Designing a nanobody against a DGPFAETKE domain-containing protein from Anaeromyxobacter

Target: MKYLTFMRSSESYRAAPPPQALMEAMGQFIERSFKDGVLADTGGLLPSKDGFRVRLANGKLAVTDGPFSEAKEVIGGWAVIKTATRAEALRVATEFMELHRKHWPGFEGECEVRPIEEYEPAP

Starting nanobody, numbered sequentially along the chain: QVQLVESGGGLVQAGGSLRLSCAASGFTFDSYGMAWYRQAPGKEREWVAAISDDGDITRYADSVKGRFTISRDNAKNTVYLQMNSLKPEDTAVYYCNVFRNGLIVPGPNYWGQGTQVTVSA

The predicted pose of the binder on its target:
């Protein structure tokens, strides 16, 4: 089963460099997770000022450029993980958050994990 | 290639002021946060100050709050550290660093060569 995961944190973290110990531990965690087939893909997001929205309402398209400053929390990063069970996905996400607790005292954020309905390609 | 070049260090008496600059090139400067670190002899490198990509948010270590001001000029690809009321314990090599917040993957982690700041009693 694949899961879409994403990290939410306060906008204030745009001025909060991650501690070097966390960067090292996270790099090792990511490398192992790719090798084990648990991590399928991952990325960090640039600030929302570089993004845009396209909204369809009442038959009309409207484009709004970022930044999206009305949000109190932002998505800073994302991953797709692949695990045999929901319990394993929980352990992976928990280990990810434990690295933050261990190496970044006072960090606050949320890792949301959502199961993916697999798209079946045309035969 | 990414380059960060610090300047503005020197010798100054306690109570004095210095302004450090870090000229950046080789990346989209206004998409990343910038930080200053320092390393005194025999000590580990420590964080001093950070500024968000757009300059809206600043953060400071407790030891420098009220004395140091970080700023950036995105048109000039330069980050600054204004250091006032300098103390002998501020003596260190100062480094600038580029970072991306909320990284799950390794982001840019480039350092300059450093600039020496020496504060005499």
């Amino acid at each position: 089963m694949k899961y879409l995961t994403f990290m939410r944190s306060s906008e204030s973290y745009r001025a909060a460099p991650p501690p070097q110990a966390l960067m090292e531990a996270m790099g090792q965690f990511i490398e192992r997770s790719f090798k084990d087939g648990v991590l399928a893909d991952t990325g960090g997001l640039l600030p929302s000022k570089d993004g845009f929205r396209v909204r369809l309402a009442n038959g009309k398209l409207a484009v709004t450029d970022g930044p999206f400053s009305e949000a109190k929390e932002v998505i800073g990063g994302w991953a797709v993980i692949k695990t045999a069970t929901r319990a394993e996905a929980l352990r992976v996400a928990t280990e990810f958050m434990e690295l933050h607790r261990k190496h970044w005292p006072g960090f606050e954020g949320e890792c949301e994990v959502r199961p993916i309905e697999e798209y079946e390609p045309a035969p | 290639q990414v380059q960060l070049v610090e300047s503005g260090g020197g010798l100054v008496q306690a109570g004095g002021s210095l302004r450090l600059s870090c000229a950046a090139s080789g990346f989209t400067f206004d998409s990343y946060g910038m930080a200053w670190y320092r390393q005194a002899p025999g000590k580990e490198r420590e964080w001093v100050a950070a500024i968000s990509d757009d300059g809206d948010i600043t953060r400071y270590a407790d030891s420098v709050k009220g004395r140091f001001t970080i700023s950036r000029d995105n048109a000039k690809n330069t980050v600054y550290l204004q250091m006032n009321s300098l103390k002998p314990e501020d003596t260190a090599v100062y480094y600038c660093n580029v970072f991306r917040n909320g990284l799950i993957v390794p982001g840019p982690n480039y350092w300059g060569q450093g600039t020496q700041v020496t504060v005499s009693a």

All structures and binding effects here are computed, not measured.

Trial 1. Problem: What is the expected binding outcome of D30W/S31M/S52D relative to the incumbent, the best design so far? Solution: It is likely much impaired, and the starting design stays. In CDR1, Asp30's backbone hydrogen-bonds to target Lys49 and Ser31 to target Asp50; in CDR2, Ser52 rests against target Arg14. The variant has no reliable placement, so its contacts are unknown, though bulky replacements may suit this polar edge poorly.

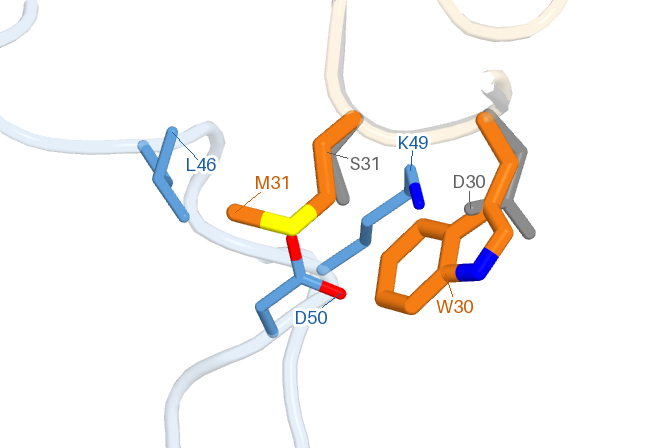
S31M and D30W laid onto the earlier pose near target Leu46, Lys49 and Asp50, with old side chains gray, new ones orange and target residues blue. Each close-up shows one of several predicted models, with close polar atoms joined by dashes; some don't hold up in repeat predictions, and the text doesn't count them.

Trial 2. Problem: Would R59N/R100P/G102Q make the binder better? Solution: Probably, yes, and it becomes the incumbent. In CDR3, Arg100 and Gly102 only graze the target, whereas Pro100 packs against target Met23 and Gln102 against target Gly44. In CDR2, Asn59 gives up most of arginine's contact with target Ala15 and Ala16. A snugger, stiffer CDR3 may outweigh that loss.

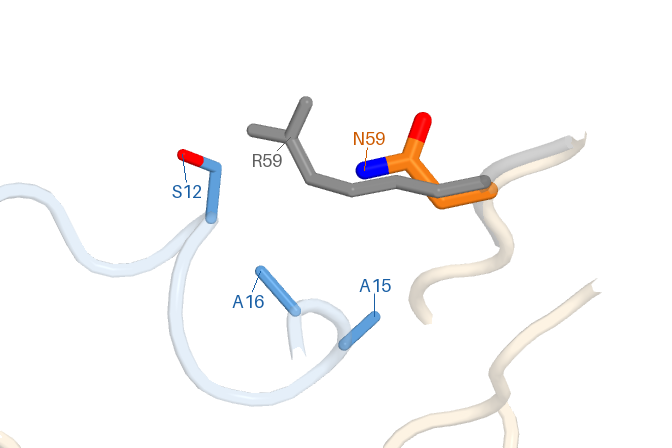
R59N near target Ser12, Ala15 and Ala16.

Trial 3. Problem: Where does S31R/A50Q/L103T land relative to the incumbent? Solution: Far below it in predicted binding, so it is dropped. Ser31 only brushes the target here, but Ala50 in CDR2 sits against target Ala15 and Pro17, and Leu103 in CDR3 against target Tyr13, its backbone bonding to target His100. Polar replacements may disrupt that packing, but no dependable pose emerges to show it.

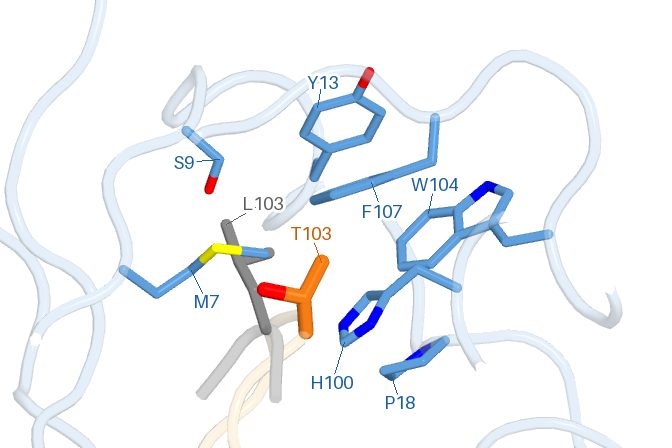
L103T near target Tyr13, Pro18 and His100.

Trial 4. Problem: Should we worry that L103E might wreck binding? Solution: No, it is predicted to enhance it, and the change is kept. Position 103 trades packing on target Tyr13 for target Pro18, Leu22 and His100, and its hydrogen bond to His100 now comes from the side chain. This lone change earns the credit, probably because glutamate offers both a carbon stem for packing and a polar tip for histidine.

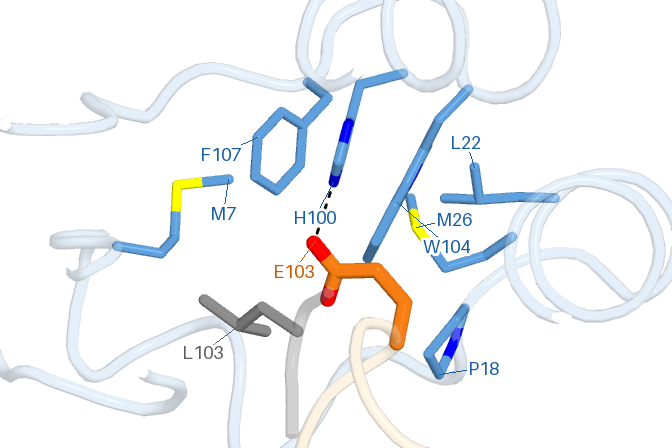
L103E near target Pro18, Leu22 and His100.

Trial 5. Problem: Is it correct to say that M34T/N59R/P108R outperforms the incumbent? Solution: Yes, it is predicted to bind better, and it takes over. Asn59, by now modelled as hydrogen-bonding to the backbone of target Ala15, returns to arginine, which keeps that bond and adds packing on Ala15 and Ala16. Binder Gln102 also gains a bond to target Gly77's backbone. Positions 34 (CDR1) and 108 (CDR3) make no lasting contact before or after, so any contribution from them is unexplained.

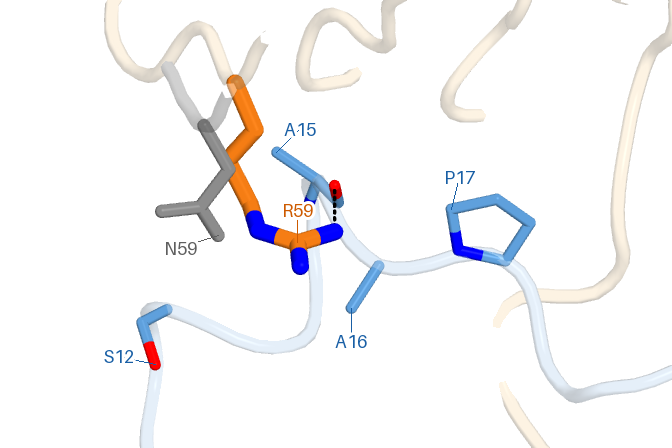
N59R near target Ala15, Ala16 and Pro17.

Trial 6. Problem: What binding outcome is expected for S52D/D56P/N101T? Solution: It is likely much impaired, and the incumbent holds. Asp52 adds a salt bridge to target Arg14, but Pro56, also in CDR2, forfeits one. In CDR3, position 101 shifts from target Pro47 to Arg14, and neighboring Gln102 loses its backbone partner. A new salt bridge does not guarantee a net gain.

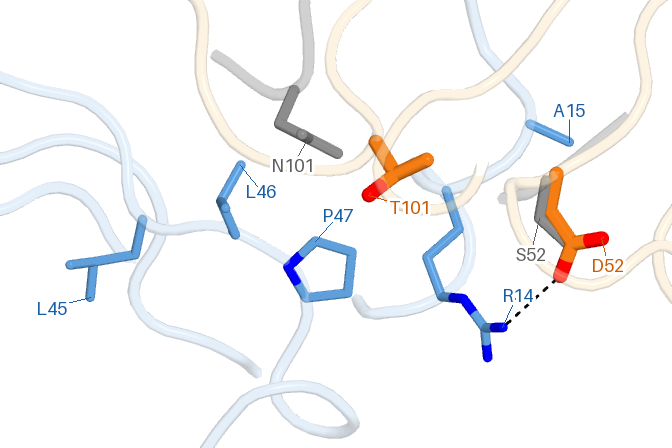
N101T and S52D near target Arg14, Leu46 and Pro47.

Trial 7. Problem: Would S31N/A50I/V105D improve the binder? Solution: Probably not; it looks worse and is set aside. Asn31 swaps serine's hydrogen bond to target Asp50 for packing on target Leu46. Ile50 touches target Ala15 as well as Pro17. In CDR3, Asp105 loses valine's contact with target Gly43, perhaps because a flat strand surface offers a charge little.

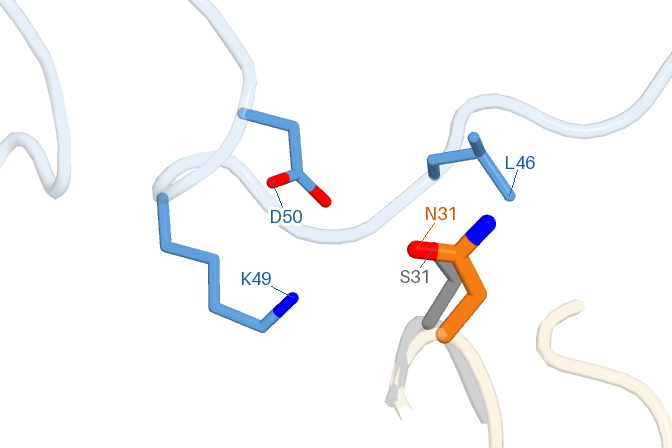
S31N near target Leu46, Lys49 and Asp50.

Trial 8. Problem: Where does F99Y/N101G/I104F stand against the incumbent? Solution: Far below it in predicted binding, so nothing carries forward. In CDR3, Phe99 lies along target Arg14 through Pro18, Asn101 meets target Pro47, and Ile104 nestles among target Ile30, Gly43, Gly77 and Phe96. The variant cannot be placed with confidence; larger side chains may crowd these sites, and glycine may loosen the loop.

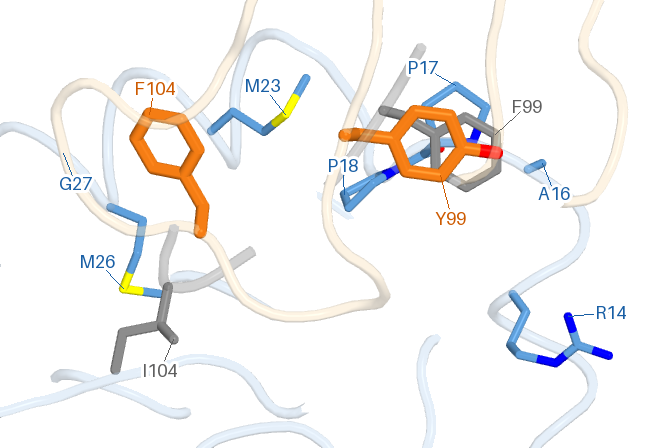
I104F and F99Y near target Arg14, Pro17, Pro18 and Met26.

Trial 9. Problem: Is there reason to fear that G33T/F99I/P100I harms binding? Solution: Yes, binding is predicted to worsen greatly, and the incumbent stays. Gly33 in CDR1 just grazes target Arg14, while Phe99 covers the target's proline-rich stretch and Pro100 meets target Met23. No trustworthy pose results. Branched side chains may replace a flat ring and a rigid proline poorly.

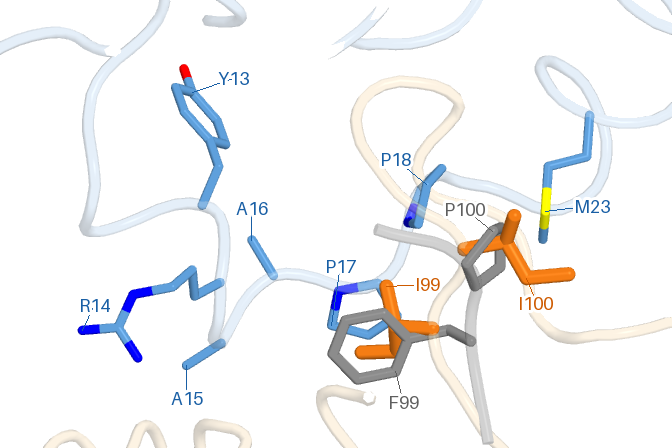
F99I and P100I laid onto the earlier pose near target Arg14, Pro17, Pro18 and Met23.

Trial 10. Problem: Is it fair to say that A50I/E103V/V105T outperforms the incumbent? Solution: No, it is predicted to underperform badly and is dropped. Ile50 again adds target Ala15, while Thr105 leaves target Gly43 and barely reaches Gly44. Val103 packs on target Pro18, Leu22, Met26 and Trp104 but loses the bond to His100. Binder Gln102 and Asn109 lose hydrogen bonds too, which greasy contact may not repay.

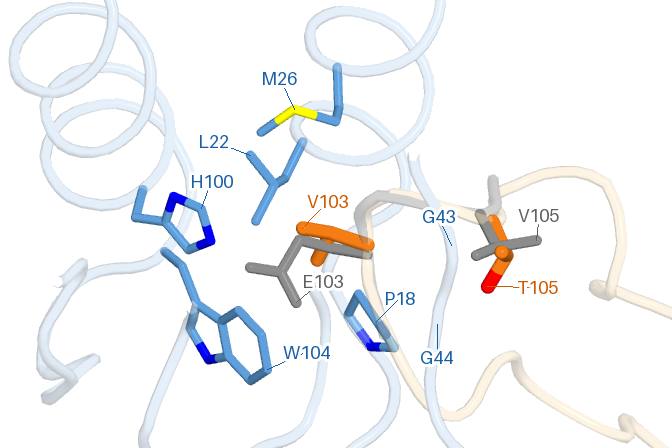
E103V and V105T near target Leu22, Gly43, Gly44 and His100.

Trial 11. Problem: How is Y32M/D56W/E103S expected to affect binding? Solution: It is likely much impaired, leaving the incumbent in place. Met32 in CDR1 loses tyrosine's packing on target Leu46, and Trp56 loses the salt bridge to target Arg14. Ser103 keeps a hydrogen bond to target His100 but seems too short to pack on Pro18 and Leu22.

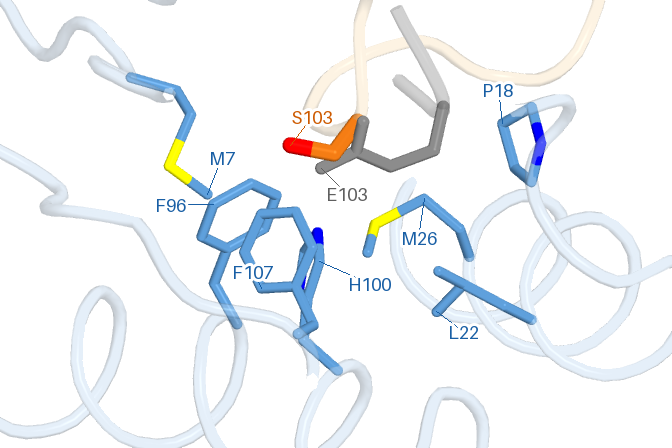
E103S near target Pro18, Leu22 and His100.

Trial 12. Problem: Would D54N/D56S/F99M make a better binder? Solution: Probably not; it looks far worse and is discarded. It removes two CDR2 charges that pair with target Arg14, along with the ring covering target Arg14 through Pro18. The model finds no convincing pose, and either loss could be responsible.

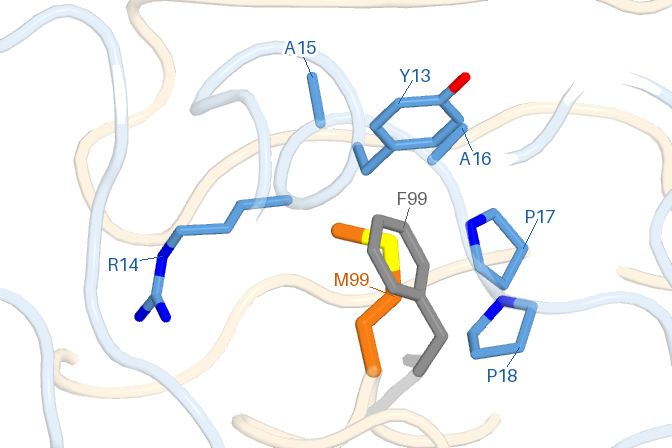
F99M near target Arg14, Ala16, Pro17 and Pro18.

Trial 13. Problem: Where does S52V/N97H/N101F fall relative to the incumbent? Solution: Far below it in predicted binding, so the incumbent remains. Ser52 packs on target Arg14, Asn97 in CDR3 skims target Pro17, and Asn101 meets target Pro47. All three grow bulkier, which may cause crowding, but the pose is too uncertain to say.

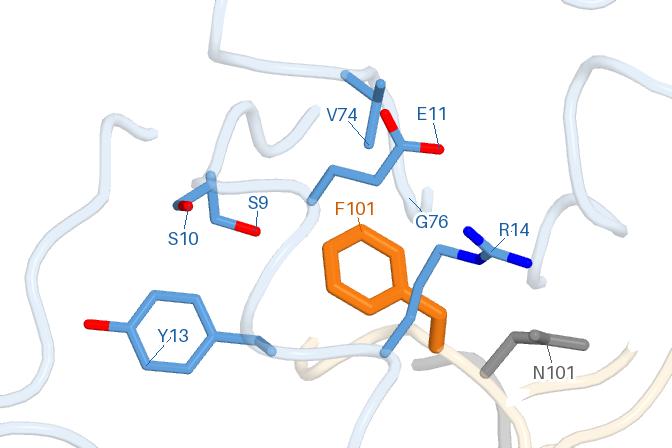
N101F near target Glu11, Tyr13 and Arg14.

Trial 14. Problem: Should we worry about G33N/I57V/N109S? Solution: Yes, binding is predicted to worsen sharply, and the changes are dropped. Asn33 gains packing on target Ala15, and Val57 in CDR2 touches target Arg14 as well as Ala15. But Ser109 in CDR3, perhaps too short, loses asparagine's hydrogen bond to target Gln20 and packing on Met23. Binder Asp53 and Asp54 also lose packing on target Pro47 and Lys49, respectively.

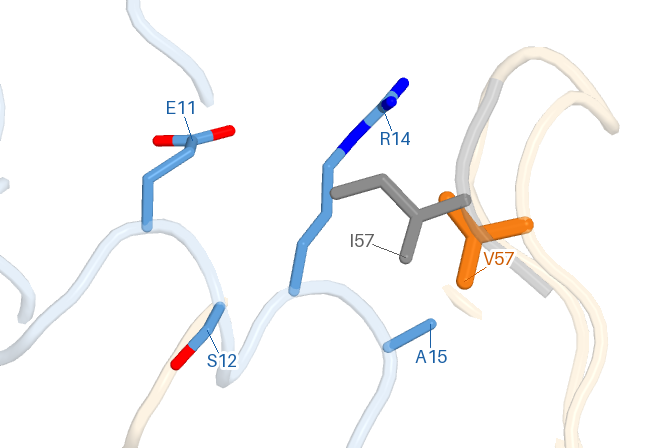
I57V near target Glu11, Arg14 and Ala15.

Trial 15. Problem: Is it correct that D54N/N101Q/I104D outperforms the incumbent? Solution: No, it is predicted to underperform and is not kept. Asn54 reduces a salt bridge with target Arg14 to a hydrogen bond, while Gln101 still meets target Pro47. Asp104 keeps target Phe96 and picks up Met26 but loses Ile30, Gly43 and Gly77. A charge probably suits this nonpolar pocket poorly.

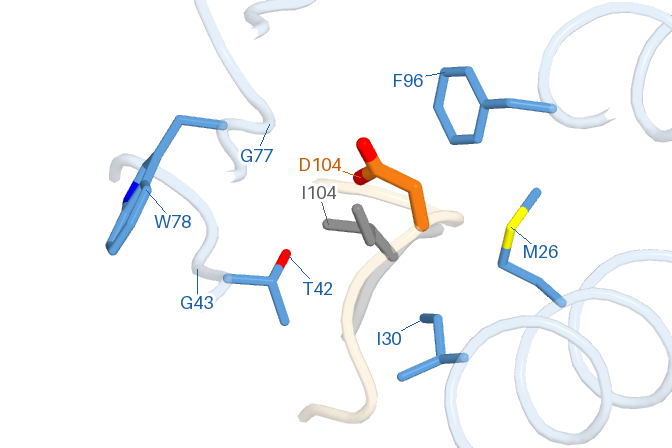
I104D near target Met26, Ile30, Gly77 and Phe96.

The best design is that of trial 5, carrying M34T/R100P/G102Q/L103E/P108R. It is predicted to bind far better than the start, with a confidently modelled interface.

Final sequence: QVQLVESGGGLVQAGGSLRLSCAASGFTFDSYGTAWYRQAPGKEREWVAAISDDGDITRYADSVKGRFTISRDNAKNTVYLQMNSLKPEDTAVYYCNVFPNQEIVPGRNYWGQGTQVTVSA

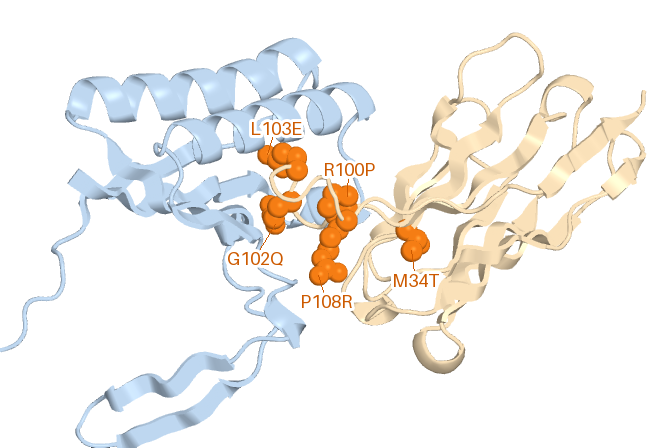
The final complex, with the target pale blue, the binder pale orange and side chains that differ from the start as orange spheres.

The predictions favor an acidic CDR2, with Asp53, Asp54 and Asp56 around target Arg14, and a long Arg59 reaching target Ala15 and Ala16. In CDR3, they favor Phe99's ring along target Arg14 through Pro18, Pro100 against target Met23, Gln102 bonding to target Gly77's backbone, and nonpolar Ile104 beside target Ile30 and Phe96. Glu103, which both packs and bonds to target His100, is the only change shown to help the prediction by itself. At the edges, binder Ser31, Tyr32 and Asn109 hold target Asp50, Leu46 and Gln20, respectively.

The predictions disfavor removing CDR2's charges, replacing Phe99, enlarging Ala50 or Ser52, and putting aspartate at binder position 104 or 105. Each of those changes came with others, so these warnings apply most firmly to the combinations tried.